Germin-like protein 1 is a plant protein from rapeseed, Brassica napus, and its Cupin type-1 domain was the target here. The site is made mostly of loops, together with part of a strand and some helical surface.

The target sequence: FSLGTPGNTTNIISAAVTPGFVAQFPALNGLGISTARLDLAPKGVIPMHTHPGASEVLFVLDGSITAGFISSANSVYVQTLKPGQVMVFPQGLLHFQINAGKTPAAALVTFSSASPGLQILDFALFANTLSTELVSATTFLPPATVK

The starting design, a helical minibinder of 94 residues: DEREEMKQQIMAAARIAVNPGSSPNIQYRMASGLKFAATMDPELALQAMVEEFVRLGDESLLPRMKKVIREVYGNEAPGYIARFLKEAAELANQ

Co-folded model of the target and the binder:
Amino acid sequence: FSLGTPGNTTNIISAAVTPGFVAQFPALNGLGISTARLDLAPKGVIPMHTHPGASEVLFVLDGSITAGFISSANSVYVQTLKPGQVMVFPQGLLHFQINAGKTPAAALVTFSSASPGLQILDFALFANTLSTELVSATTFLPPATVK
Amino acid sequence: DEREEMKQQIMAAARIAVNPGSSPNIQYRMASGLKFAATMDPELALQAMVEEFVRLGDESLLPRMKKVIREVYGNEAPGYIARFLKEAAELANQ
């Protein structure tokens, strides 16, 4: 198994996630961990999201990545990372990664679960059966912004 | 099941991304999130978009769905559009 091949970043977010879950890496079966490779072209963005089932460790392989998370105390932790530098994202917390430079960036990520899960912030607010009225009322965003 | 949850997330986002009533900002947010989700499992993402398009039953949405596929798959989009069209036609005839 290898994560040595860069993902295709020619897309709307200028980024790619190459999964290393049990389906791709059968040796992980039953071990309670999983992995993936991130590739971000210049201006590449991994949108704000959570992993409900896992904490995550990010190790920068190449380029420069700004990564951050928002703690349960609503504290902001944002850092620009170079190759060899590490950041952790505690389980369930909102976090993101963005290319901080003008060259391609890459990172290895590892999860403390075989099934980290994924909750994308924009999907949770705008891509389900929750009504415009309820989203507006609970976020205090104007209905026109939510629609 | 985590895979089924991902599929349902993609179907819902695709429906909103192709809805003419959705603002351009919302459509852009859905396409961006769709790409993030699809990078995890691009085959599941295609399957989810096929199923949602057929479920909506409105062929006038096809140009919008093609636009979403181009945004999600980038330079690989022509192959994914061809597969989408074939699979949607097959599913609609089931």
């Amino acid at each position: 198994f290898s994560l040595g091949t860069p993902g295709n970043t020619t897309n709307i977010i200028s980024a790619a996630v190459t999964p290393g879950f049990v389906a791709q890496f059968p040796a992980l079966n039953g071990l309670g961990i999983s992995t993936a490779r991130l590739d971000l072209a210049p201006k590449g963005v991994i949108p704000m999201h959570t992993h409900p089932g896992a904490s995550e460790v990010l190790f920068v392989l190449d380029g420069s990545i700004t990564a951050g998370f928002i703690s349960s105390a609503n504290s902001v932790y944002v850092q620009t990372l170079k190759p060899g530098q590490v950041m952790v994202f505690p389980q369930g917390l909102l976090h993101f990664q963005i290319n901080a430079g003008k060259t391609p960036a890459a990172a290895l990520v590892t999860f403390s679960s075989a099934s980290p899960g994924l909750q994308i912030l924009d999907f949770a607010l705008f891509a389900n059966t929750l009504s415009t009225e309820l989203v507006s009322a609970t976020t205090f965003l104007p209905p026109a912004t939510v629609k | 099941d985590e895979r089924e949850e991902m599929k349902q997330q993609i179907m819902a986002a695709a429906r909103i991304a192709v809805n003419p009533g959705s603002s351009p900002n919302i459509q852009y947010r859905m396409a961006s999130g769709l790409k993030f989700a699809a990078t995890m499992d691009p085959e599941l993402a295609l399957q989810a978009m096929v199923e949602e398009f057929v479920r909506l039953g409105d062929e006038s949405l096809l140009p919008r769905m093609k636009k979403v596929i181009r945004e999600v798959y980038g330079n690989e989009a022509p192959g994914y559009i061809a597969r989408f069209l074939k699979e949607a036609a097959e599913l609609a005839n089931q």

All structures and binding changes here were computed, not measured. Each variant was made from the working design, the best one so far, and compared with it. Replacements always refer to binder residues.

The first variant combined A13Y, R15N and V72S. In helix 1, A13 rested against the target's F123, while R15 and V72 only grazed the target's N128 and N11, respectively. Predicted affinity fell steeply. The variant could not be placed reliably on the target, so there were no contacts to explain the loss, though tyrosine may have crowded F123.

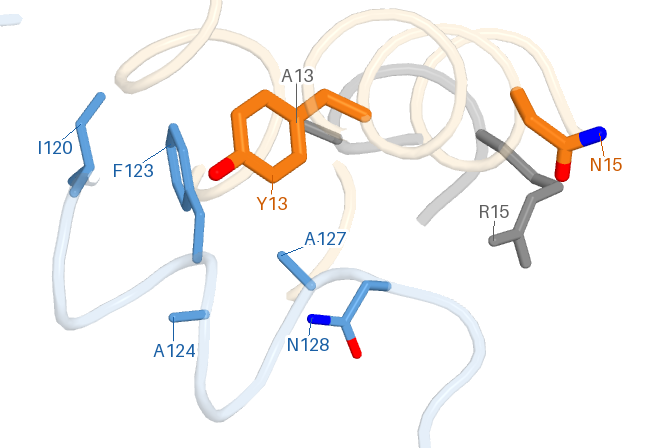
A13Y and R15N near the target's F123, A127 and N128, with old side chains gray, new ones orange and target residues blue. Throughout, dashed lines are the polar contacts of just the one model drawn; the description keeps to bonds found in a majority of the models.

I26T changed a helix 2 isoleucine that lay against the target's F126 and V146. Next to the working design, this variant was predicted to bind about equally well. Threonine gave up that packing for a hydrogen bond to the backbone of the target's K147, apparently an even trade.

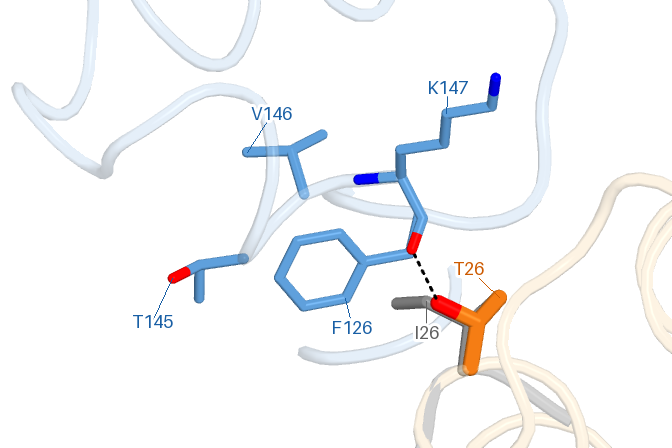
I26T beside the target's F126, V146 and K147.

Further along helix 2, K35Y replaced a lysine lying across the target's N11, I12 and I13. With tyrosine in place, modelled binding stayed level. It still touched N11 and I13 and formed hydrogen bonds to N11 and the backbone of the target's N8. The binder's L34 lost contact with the target's F123, which may have offset those bonds.

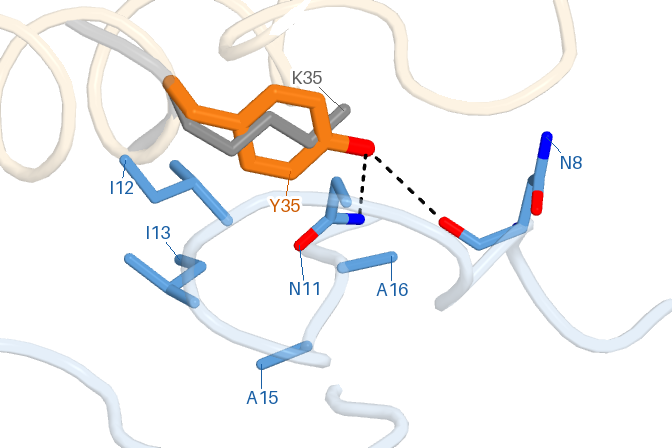
K35Y near the target's N8, N11, I12 and I13.

S32N and A37Q enlarged two helix 2 residues. S32 had brushed the target's I12, I13 and P47, and A37 its I120 and F123. Predicted affinity was essentially unaltered. The asparagine settled against I13 and the glutamine against I120 and F123, but polar amides probably gain little from such oily partners.

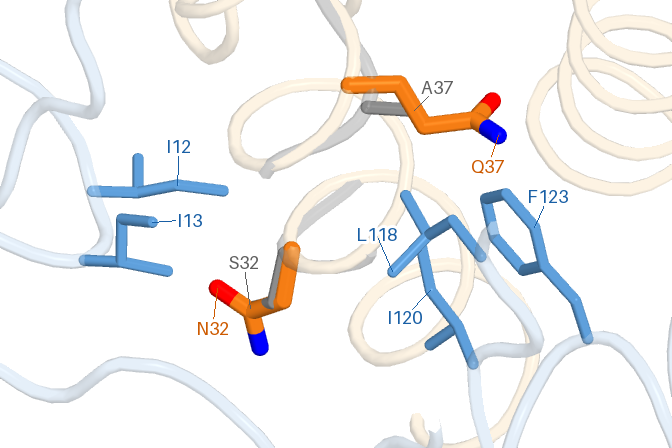
S32N and A37Q with the target's I13, I120 and F123.

The next variant carried S32F, G33S and T39Q. S32 and G33 made only glancing contacts, whereas T39 touched the target's A16 and V17 and hydrogen-bonded to the V17 backbone. The set was predicted to underperform the working design. No dependable bound structure emerged, so crowding and loss of the threonine's bond both remained possible causes.

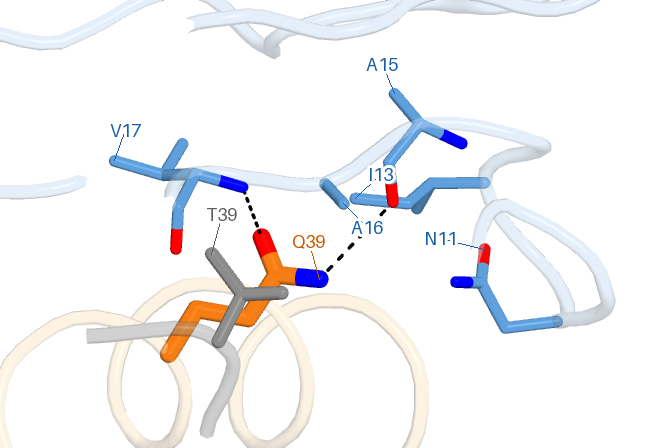
T39Q beside the target's A15, A16 and V17.

F36Y was paired with E71D. F36 sat among the target's V17, I46, P47, H49, L118 and I120, while E71, in helix 4, touched the target's I12 and shared a backbone hydrogen bond with it. The computed outcome was a gain, and this became the working design. Tyrosine kept the ring's neighbours and added a hydrogen bond to H49, and aspartate kept the glutamate's contacts. Either the new bond or the shorter acid could have helped.

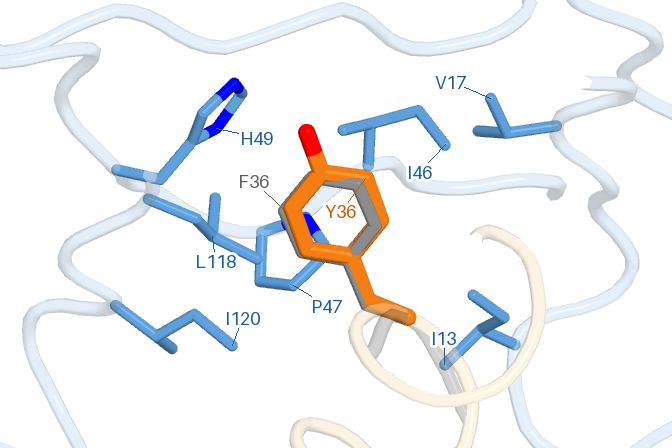
F36Y among the target's V17, I46, P47, H49, L118 and I120.

Then came A12G, I26M and Y36F. A12 skimmed the target's A127, I26 met its F126 and V146, and Y36 held the bond to its H49. Predicted affinity rose, and all three replacements were carried forward. Glycine remained marginal, methionine extended the packing to the target's K147, and the restored phenylalanine kept its pocket without the hydrogen bond. That bond was evidently dispensable here. Methionine's reach may have helped, but it was not tested alone.

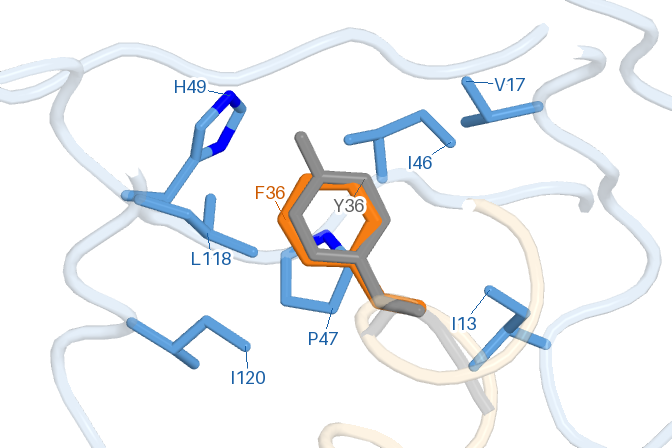
Y36F with the target's V17, H49, L118 and I120.

K35A cut the lysine on the target's N11, I12 and I13 down to a methyl group. This variant was predicted to bind far better than the working design and took its place. Alanine still touched N11 and I13, and the binder's N75 gained two hydrogen bonds to the target's T10. Removing a long, charged side chain may have let this target loop settle against the binder, which the bulky tyrosine tried earlier may not have allowed.

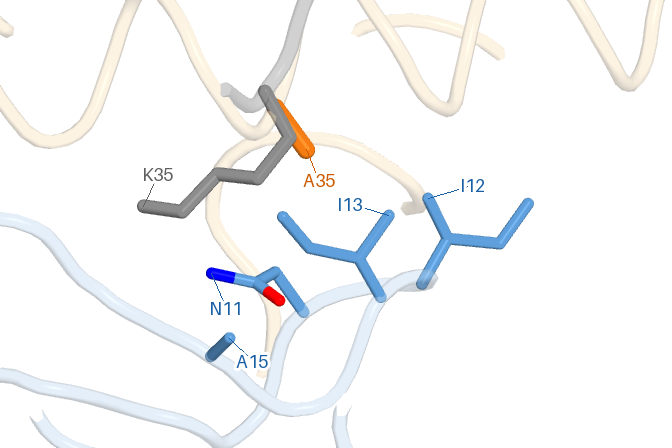
K35A against the target's N11, I12 and I13.

Y28T removed a helix 2 ring that leaned on the target's I12. With threonine there, expected binding held steady. The smaller residue hardly reached I12, suggesting that this packing contributed little.

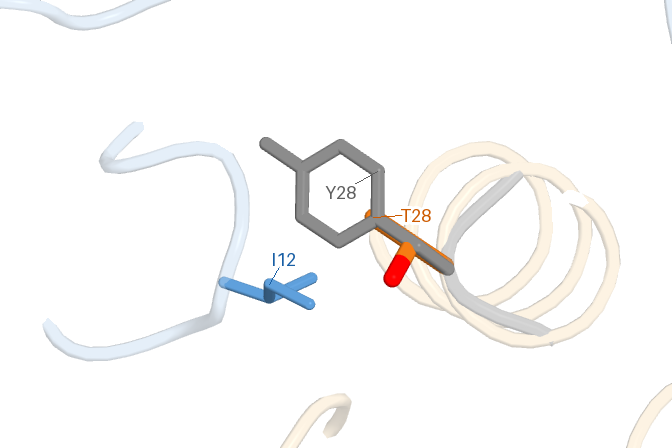
Y28T next to the target's I12.

In helix 1, Q9K replaced a glutamine that touched the target's F123 and hydrogen-bonded to the backbone of its L118. Computed affinity was about the same. Lysine made both contacts, presumably because it too carries a hydrogen bond donor on a flexible stem.

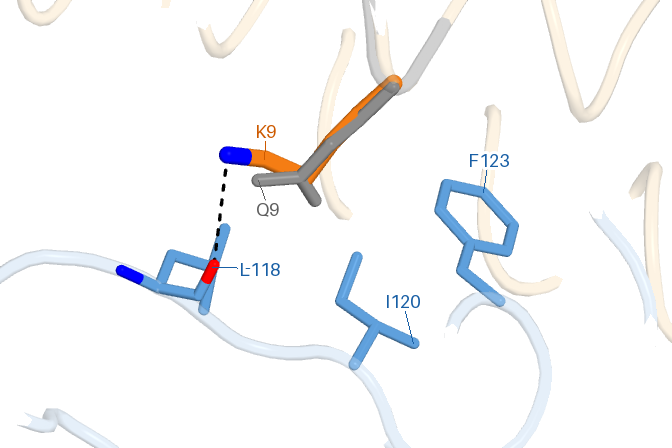
Q9K near the target's L118 and F123.

Q9F, S23Q and M26F were tried together. Q9 spanned the target's L118 and F123, the binder's loop residue S23 made two hydrogen bonds to the target's K147 backbone, and M26 touched the target's F126 and K147. In the prediction, the set fell far short of the working design. Both new rings found packing, but the bonds to L118 and K147 disappeared. Losing those backbone anchors is a plausible cause, though no single replacement can be blamed.

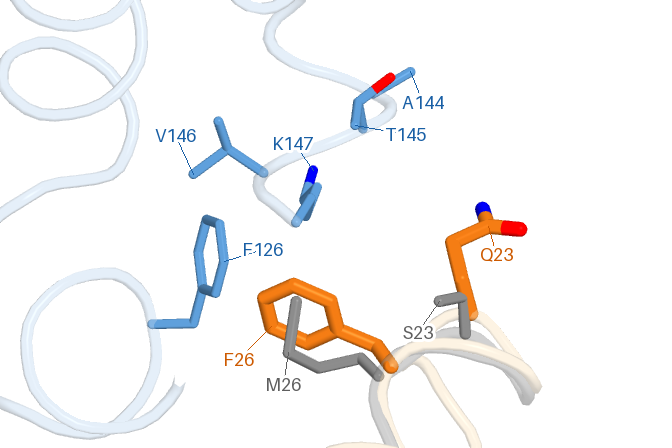
M26F and S23Q by the target's F126, V146 and K147.

Another variant joined Q9I, A13F and E76Y. Q9 and A13 both met the target's F123, Q9 also bonded to its L118, and E76, in helix 5, bonded to its N8. The modelled result was a large loss. Isoleucine made no consistent contact, phenylalanine lay on the target's F123 and A127, and tyrosine touched N8 without the hydrogen bond. The binder's E2 also lost contacts, hinting that helix 1 had shifted.

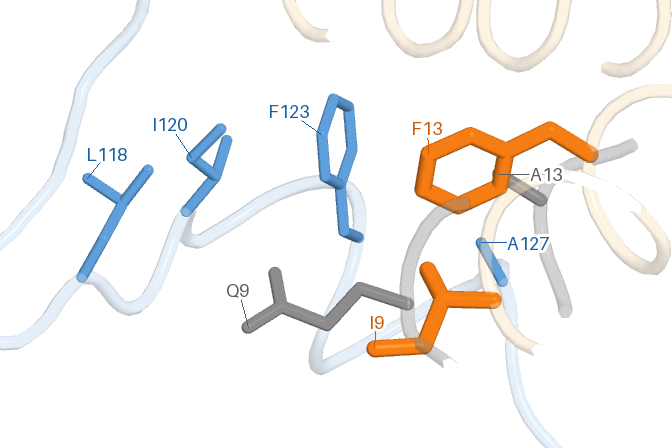
A13F and Q9I near the target's L118, F123 and A127.

A31N and A35L enlarged two helix 2 alanines, the first just reaching the target's I12 and the second resting on its N11 and I13. Predicted affinity dropped sharply. Asparagine stayed marginal and leucine added contact with I12, but the binder lost the hydrogen bonds from D71 to the target's I12 and from N75 to its T10. The extra bulk may have displaced the loop, although tyrosine had been no worse than lysine at position 35.

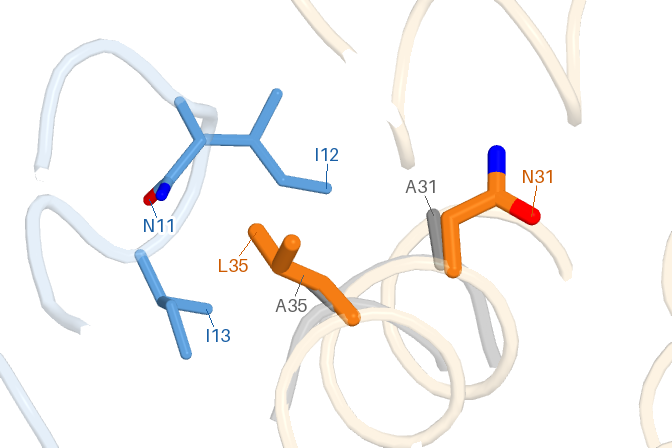
A35L and A31N along the target's N11, I12 and I13.

Y28F and S32A each removed a hydroxyl group. Y28 lay on the target's I12, and S32 lightly touched its I12, I13 and P47. The variant was expected to bind as well as the working design. Both positions kept their contacts, so neither hydroxyl seemed important.

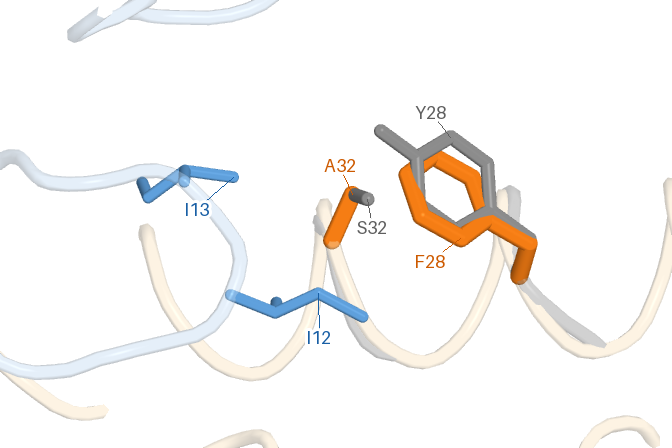
S32A and Y28F beside the target's I12 and I13.

R15M replaced a helix 1 arginine that by now hydrogen-bonded to the backbone of the target's N128. With methionine in place, computed binding stayed level. The new side chain made no lasting contact, suggesting that the arginine's bond was worth little.

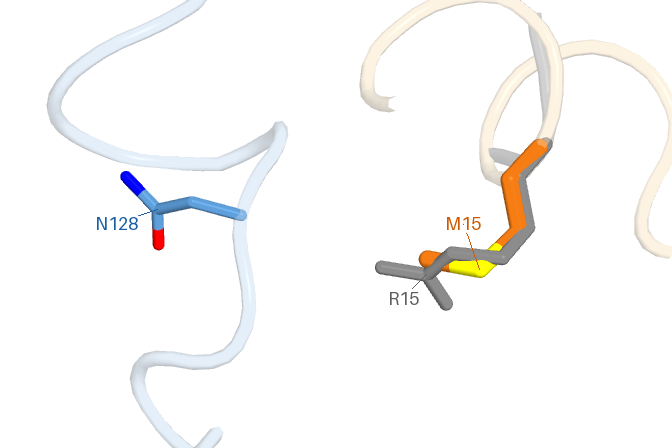
R15M near the target's N128.

T39L, V72L and N75D came as a set. T39 touched the target's A16 and bonded to its V17 backbone, V72 grazed its N11, and N75 bonded to its N8 and T10. Predicted affinity was reduced. L39 lay across the target's A15, A16 and V17 but lacked the hydrogen bond, while L72 and D75 kept the old contacts. The missing bond may have mattered, as may the new negative charge or the lost contact between the binder's F36 and the target's V17.

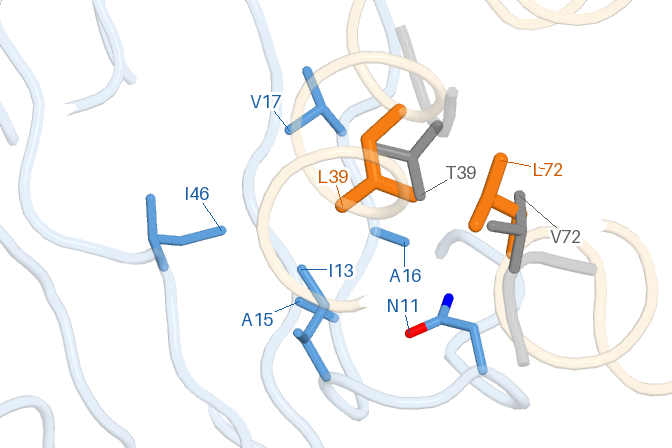
T39L and V72L with the target's N11, A15, A16 and V17.

The best design overall was therefore the K35A variant, which differed from the start by A12G, I26M, K35A and E71D. It was predicted to bind far better than the starting design, and its interface was modelled with confidence.

Its sequence: DEREEMKQQIMGAARIAVNPGSSPNMQYRMASGLAFAATMDPELALQAMVEEFVRLGDESLLPRMKKVIRDVYGNEAPGYIARFLKEAAELANQ

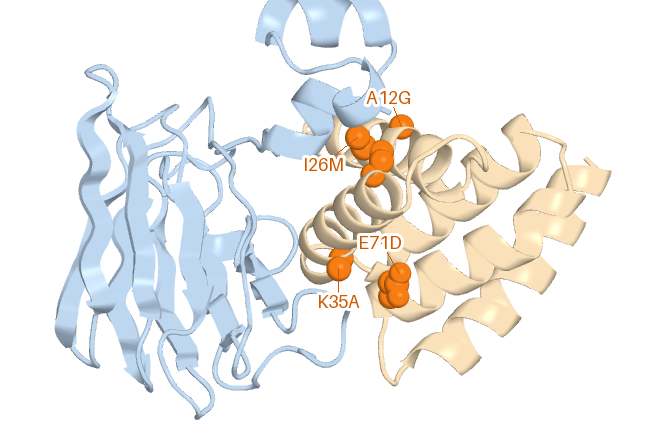
The final complex, with the target pale blue, the binder pale orange and the side chains that differ from the start as orange spheres.

Against this target, the predictions favor a binder whose helix 2 supplies most of the packing. An aromatic ring at position 36 fills the largely hydrophobic pocket formed by the target's V17, I46, P47, H49, L118 and I120, and phenylalanine is enough. The binder's M26, M30 and L34 cover the patch around the target's F123 and F126, and its R29 forms a salt bridge with the target's D122, though of these four only position 26 was varied. The clearest single preference is for alanine at binder position 35, facing the target's N11 and I13.

Around that core, the predictions favor keeping the hydrogen bonds from the binder's Q9, S23, T39 and D71 to the target's backbone, and from its N75 to the target's T10. Lysine can serve as the donor at binder position 9, and positions 15 and 28 tolerated losing their contacts. The things to avoid are large rings at position 13, added bulk at 31 and 35, and hydrophobic side chains in place of the donors at 9 and 39, bearing in mind that each of these warnings comes from variants with several replacements.